# Editing a minibinder against a Paenibacillus regulator

A lone arginine supplies the only positive charge in a largely hydrophobic site on this target, a helix-turn-helix transcriptional regulator from Paenibacillus.

Target sequence: MNTEYDEQPVPMTTMDQVIHSFADHYQLTKRESEIMNLMVVYGYSNKELASHCMISEKTVKNHIEKIRNKVGAGSTRKLLSSFIVHQFTAQ

Starting binder: SLYEKYIRVLKRLAEKLAKEEDERVRRLRRFLLQFITSIIEKLGDTEQGVRQAEKVLDLFLDVMAEDPSLREIREEIQKEVEKEIKQ

Predicted starting complex, target first:
């Protein structure tokens, strides 16, 4: 084990790091965080999410509803804006 | 093209936000730039790229509506959207 050389170049803050912070704050599961990332960063529709994740659209909608409940967002649009607000107010 | 118009408006929004000294606004601008880069690199000039560019613009304008200090910038960008994109 060589700890001196395990360090990799530190990349600039990425969208993955932003998603991780948001997920920690709202206690999203790994699956919920993945769905959030695909919706926000890639703009995936429910159909695209279902295809990418190999699940039904009903299951996608259930995941989104659970995310919305954890965040306290009354709509998917509000959920997405909450993601941006989180970064706007975080340090 | 419609894609190019949306990308231009998004970049213009980033330019206007760059003039603000508030640290929160600087973080918002950095976040906007990450979205612009992602659209260009991952989606490109496609139907999906246009759709995502429009969504990102709308989301940022909604977030800015909650901050009175950003109202003028938001209104200027909305006017540009009306003039350059809605025909």
């Amino acid at each position: 084990m060589n700890t001196e050389y395990d360090e990799q170049p530190v990349p600039m803050t990425t969208m993955d790091q932003v998603i991780h912070s948001f997920a920690d704050h709202y206690q999203l599961t790994k699956r919920e965080s993945e769905i959030m990332n695909l919706m926000v960063v890639y703009g995936y529709s429910n159909k695209e999410l279902a295809s990418h994740c190999m699940i039904s659209e009903k299951t996608v909608k259930n995941h989104i509803e659970k995310i919305r409940n954890k965040v306290g967002a009354g709509s998917t649009r509000k959920l997405l804006s909450s993601f941006i607000v989180h970064q706007f107010t975080a340090q | 093209s419609l894609y190019e118009k949306y990308i231009r408006v998004l970049k213009r929004l980033a330019e206007k936000l760059a003039k603000e000294e508030d640290e929160r606004v600087r973080r918002l601008r950095r976040f906007l730039l990450q979205f612009i880069t992602s659209i260009i690199e991952k989606l490109g000039d496609t139907e999906q790229g246009v759709r995502q560019a429009e969504k990102v613009l709308d989301l940022f304008l909604d977030v800015m509506a909650e901050d009175p200090s950003l109202r003028e910038i938001r209104e200027e960008i909305q006017k540009e959207v009306e003039k350059e994109i809605k025909q």

Every structure and binding effect described here is predicted by computation, not measured. The binder meets the target through its helices 2 and 3. Each trial edits the incumbent, the best design so far, and is compared with it.

## Trial 1: R24K, V25F, F31D, L59E

Problem: Binder R24 rests on target F88, which V25 grazes. F31 contacts target M15, V18, F83, I84 and Q87, and L59 contacts target L80, S81 and I84. Do these edits improve predicted binding?

Solution: No, they make it far worse, and no reliable complex emerges. Putting charges against hydrophobic surfaces is a likely cause, though no edit is isolated.

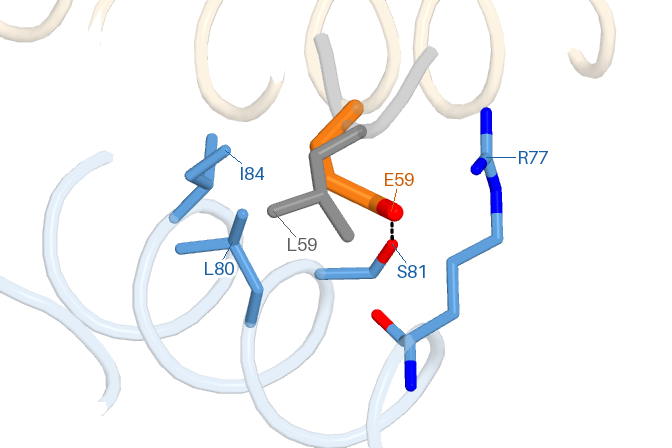
L59E near target R77, L80, S81 and I84, with the old side chain gray, the new one orange and target residues blue. Only one of the repeated predictions is pictured each time, with dashes for its possible hydrogen bonds; only those that persist from model to model count as bonds in the text.

## Trial 2: Q34F, Q52N, V56W

Problem: Binder Q34 hydrogen-bonds to the target backbone at T13, and Q52 does so at V40, V41 and G43. V56 has no stable contact. Do these edits raise, lower or preserve predicted binding?

Solution: They raise it, and all are carried forward. W56 reaches from helix 3 to target V40, L80, F83 and I84. N52 keeps the bonds to target V40 and V41, while F34 brushes target M15 and V18. Tryptophan plausibly fills hydrophobic space, but cannot take sole credit.

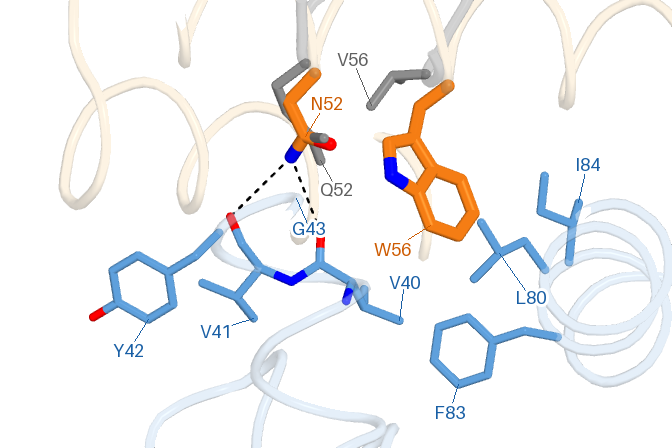
Q52N and V56W with target V40, V41, L80, F83 and I84.

## Trial 3: F31Y

Problem: Binder F31, in helix 2, lies against target M15, V18, F83, I84 and Q87. Is F31Y worth synthesizing for tighter binding?

Solution: No, it is predicted to bind worse. Y31 retains only target V18 and Q87. Its added hydroxyl may suit these mostly nonpolar surroundings poorly.

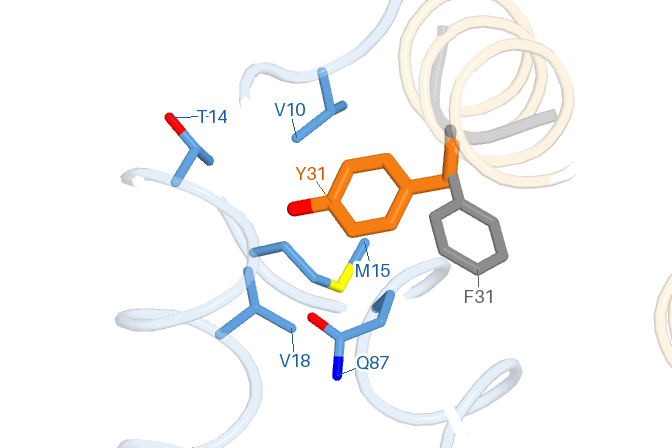
F31Y with target M15, V18 and Q87.

## Trial 4: Q48F, R51Y, K55A, L59V

Problem: Along binder helix 3, Q48 contacts target Y42 and Y44, and R51 forms a salt bridge with target E48. K55 touches target L80, and L59 touches target R77 and L80. Do these edits reduce predicted affinity?

Solution: Yes, they reduce it. The binder shifts: F48 meets target E48, Y51 meets target S45, V59 meets target L80 and S81, and A55 loses contact. Losing the salt bridge and shortening side chains may both contribute.

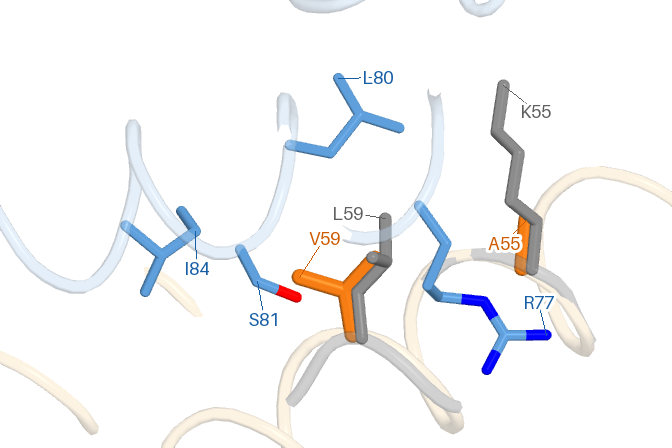
L59V and K55A with target R77, L80, S81 and I84.

## Trial 5: R24F, R27K, Q48R

Problem: Binder R24 rests on target F88. R27 and Q48 hydrogen-bond to the target backbone at A90 and Y42, respectively. Do these edits improve modelled binding?

Solution: No, they make it worse. R48 gains a salt bridge with target E48, but F24 disengages and K27 leans on target F88 without the backbone bond. The helix 2 losses probably account for the decline.

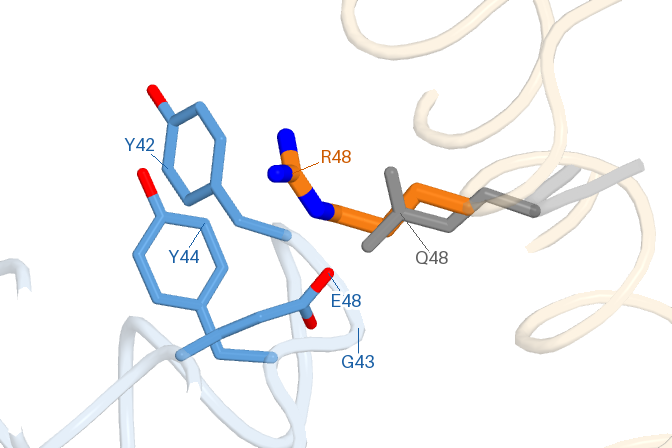
Q48R with target Y42, G43, Y44 and E48.

## Trial 6: Q48R

Problem: Consider Q48R alone, replacing a glutamine that bonds to target Y42's backbone and touches target Y44. Does it raise, lower or preserve predicted binding?

Solution: It roughly preserves it, so the incumbent stays. R48 pairs with target E48, but binder N52 loses its bond to target V41, and binder D58 its salt bridge with target R77. Gains and losses may cancel.

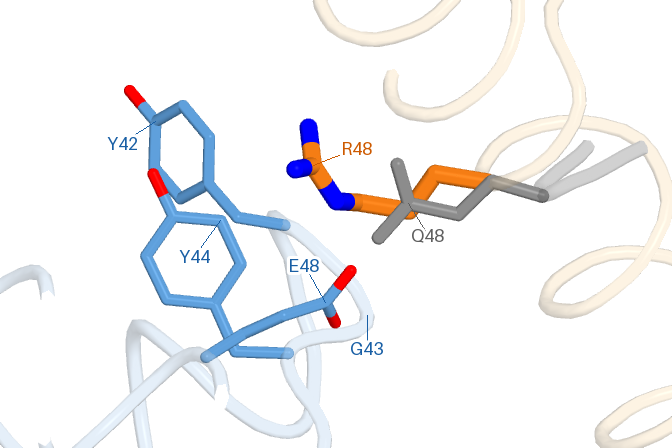
Q48R beside target Y42, G43, Y44 and E48.

## Trial 7: L59E

Problem: Binder L59 sits against target R77 and L80. Is L59E worth making for tighter binding?

Solution: No, it is predicted to bind far worse. E59 forms a salt bridge with target R77 and a hydrogen bond with target S81, but leaves target L80, and binder D58 loses its own bridge. The polar contacts probably cannot repay the lost packing and the cost of stripping water from a carboxylate.

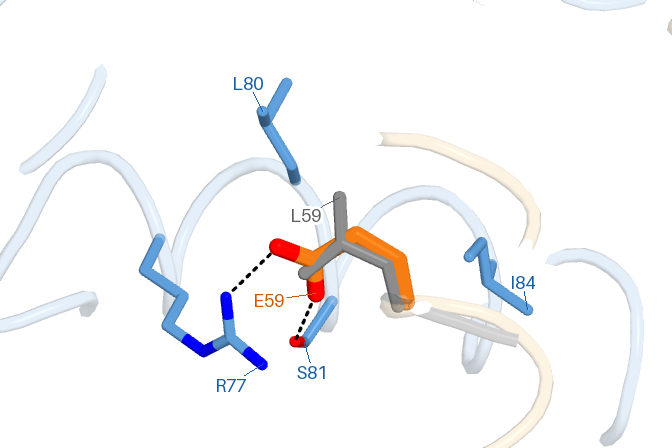
L59E with target R77, L80, S81 and I84.

## Trial 8: R24F, F31I, Q48R, W56I

Problem: Binder R24 touches target F88, and Q48 touches target Y42 and Y44. F31 and W56 cover adjoining patches that share target F83 and I84. Do these edits reduce computed affinity?

Solution: Yes, greatly, and the binder's placement becomes uncertain. Shrinking both aromatics together may remove too much packing, but individual effects cannot be separated.

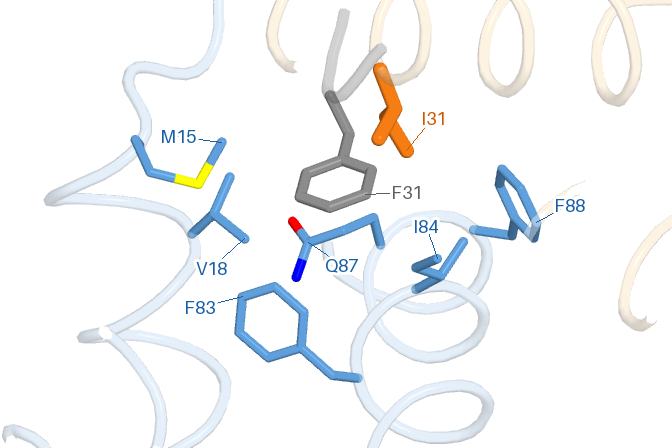
F31I with target M15, V18, F83 and I84.

## Trial 9: R27N, K42M, L43F, Q48E

Problem: Binder R27 bonds to target A90's backbone. K42, L43 and Q48 gather around target Y42, with K42 also reaching target V41. Do these edits improve predicted binding?

Solution: No, they make it far worse. In a shifted complex, M42 still contacts target Y42, F43 only skims it, and N27 grazes target Q87. Binder E48 lies near target E48, so repulsion probably compounds the lost contacts.

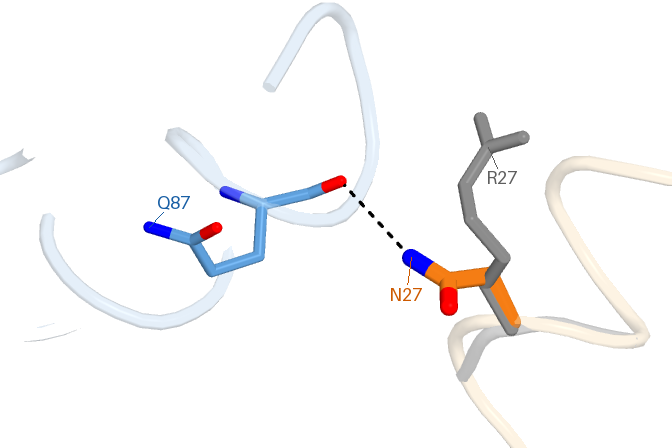
R27N with target Q87.

## Trial 10: L43V, N52Q, W56I

Problem: Binder L43 touches target Y42, N52 bonds to target V40 and V41, and W56 covers target V40, L80, F83 and I84. Do these edits raise, lower or preserve modelled binding?

Solution: They lower it sharply. V43 loses contact, Q52 trades its backbone bonds for contact with target Y42, and I56 scarcely reaches target V40. The smaller side chains likely leave gaps.

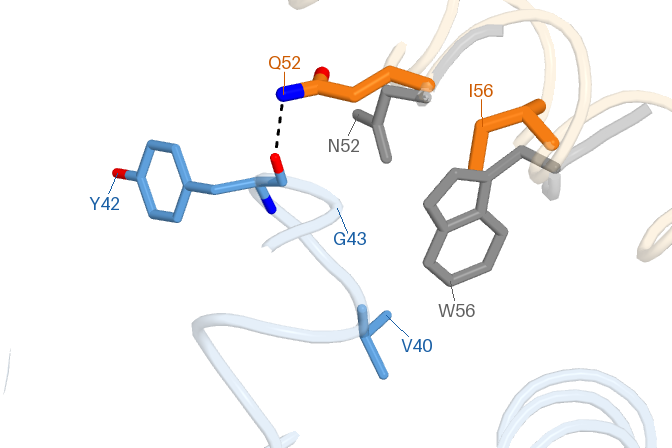
N52Q and W56I with target V40, Y42 and G43.

## Trial 11: F60E, V63A, L70I

Problem: Binder F60 rests on target I84, and V63 on target S81, I84 and V85. L70, in helix 4, brushes target F88. Is this variant worth synthesizing for tighter binding?

Solution: No, predicted binding is far worse, with no dependable arrangement of the complex. Adding charge and removing bulk probably spoil the hydrophobic face of helix 3.

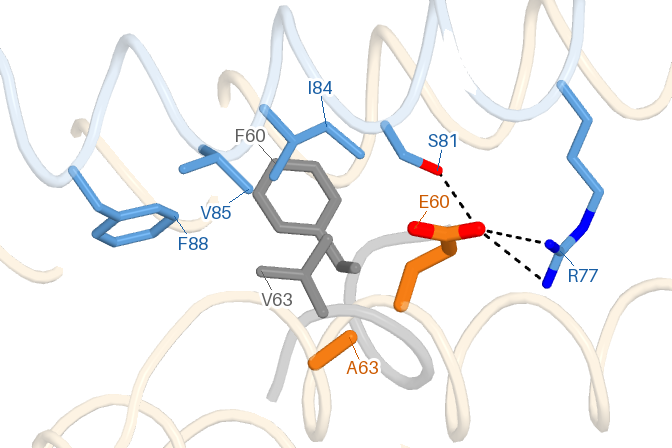
V63A and F60E with target S81, I84, V85 and F88.

## Trial 12: L43I

Problem: Binder L43, in helix 2, leans on target Y42. Does L43I reduce predicted affinity?

Solution: Yes, it reduces it. I43 still touches target Y42, so the contacts do not explain the decline.

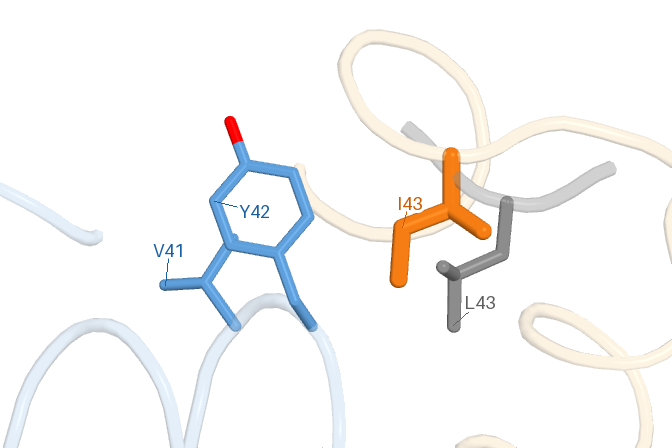
L43I with target V41 and Y42.

## Trial 13: R27M

Problem: Binder R27 hydrogen-bonds to target A90's backbone. Does R27M improve predicted binding?

Solution: No, it makes it worse. M27 merely grazes target V10. Methionine's side chain cannot donate a hydrogen bond, which likely explains the loss.

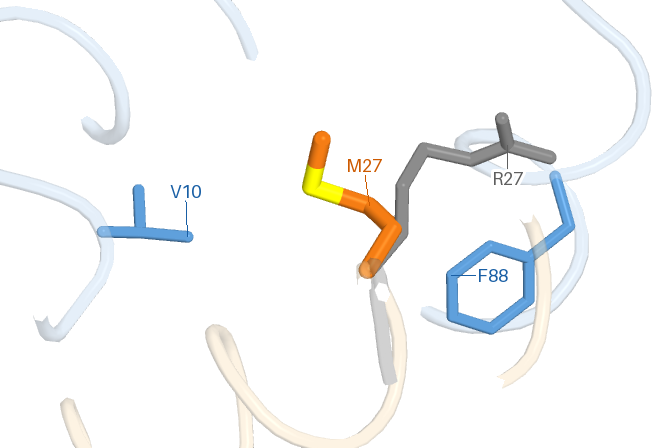
R27M with target V10 and F88.

## Trial 14: F35L, Q48R, D62E, Q87N

Problem: Binder F35 touches target M15, Q48 contacts target Y42 and Y44, and D62 pairs with target R77. The binder's own Q87 has no lasting contact. Do these edits raise, lower or preserve computed binding?

Solution: They raise it, and all join the incumbent. L35 and E62 keep their predecessors' partners, R48 forms a salt bridge with target E48, and N87 stays free. Since Q48R alone is roughly neutral, the gain presumably involves the other edits.

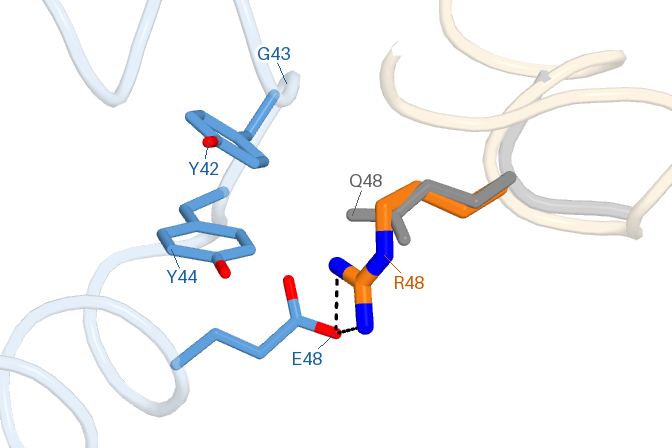
Q48R with target Y42, G43, Y44 and E48.

## Trial 15: V25F, L35S, E41L

Problem: In binder helix 2, V25 skims target F88, L35 rests on target M15, and E41 has no regular target partner. Is this variant worth making for tighter binding?

Solution: No, it is expected to bind far worse. F25 and L41 add no contacts, S35 leaves target M15, and binder W56 loses target L80. A small polar serine may undermine the hydrophobic packing.

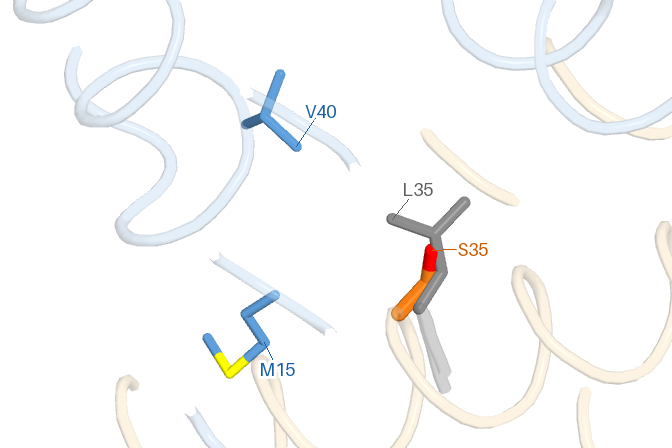
L35S with target M15 and V40.

## Trial 16: F31I

Problem: Binder F31 contacts target M15, V18, F83, I84 and Q87. Does F31I reduce predicted affinity?

Solution: No, it raises it, and the edit is kept. I31 touches only target V18 and Q87, just as Y31 does in trial 3, so those contacts cannot explain the gain. Elsewhere, binder S38 reaches target V41 and binder N52 bonds to target G43's backbone. A smaller nonpolar residue may let the helices settle better.

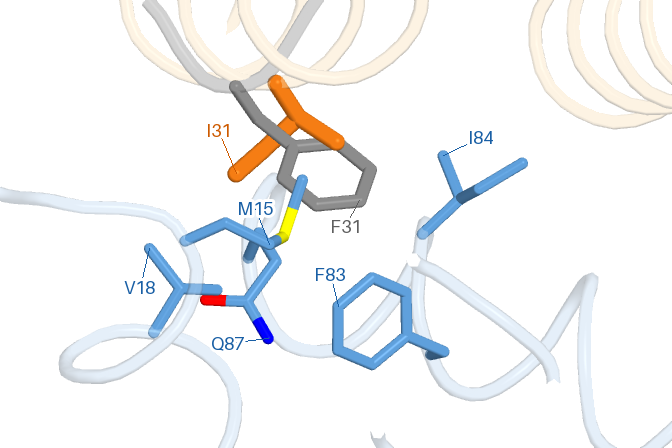
F31I with target M15, V18, F83, I84 and Q87.

## The resulting design

The overall best comes from trial 16 and is predicted to bind far better than the start. It carries F31I, Q34F, F35L, Q48R, Q52N, V56W, D62E and Q87N.

Final binder: SLYEKYIRVLKRLAEKLAKEEDERVRRLRRILLFLITSIIEKLGDTERGVRNAEKWLDLFLEVMAEDPSLREIREEIQKEVEKEIKN

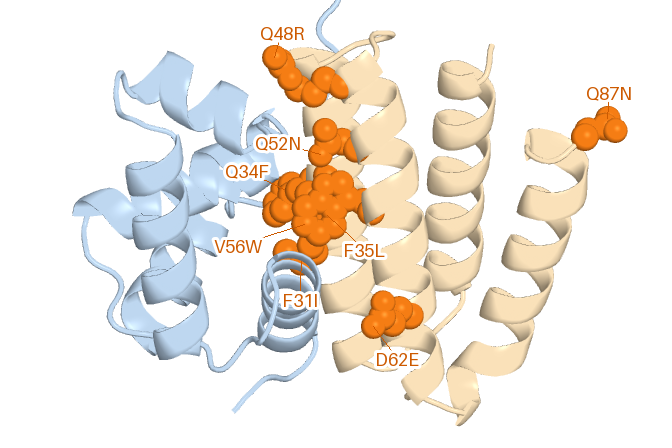
The final complex, with the target pale blue, the binder pale orange and changed side chains as orange spheres.

## What this target wants

The predictions favor a hydrophobic center, with binder W56, L59, F60 and V63 covering target V40, L80, I84 and V85. On helix 2, they favor nonpolar I31, F34 and L35 around target M15 and V18, and leucine at 43 against target Y42.

At the edges, the favored design rests R24 and L28 on target F88 and bonds to the target backbone through R27 and N52. Its R48 and R51 pair with target E48, and its E62 with target R77.

Single edits argue against tyrosine at binder position 31, isoleucine at 43, methionine at 27 and especially glutamate at 59, despite its salt bridge. Grouped edits suggest, less certainly, avoiding a smaller residue at 56, serine at 35, and acidic side chains at 31, 48 or 60.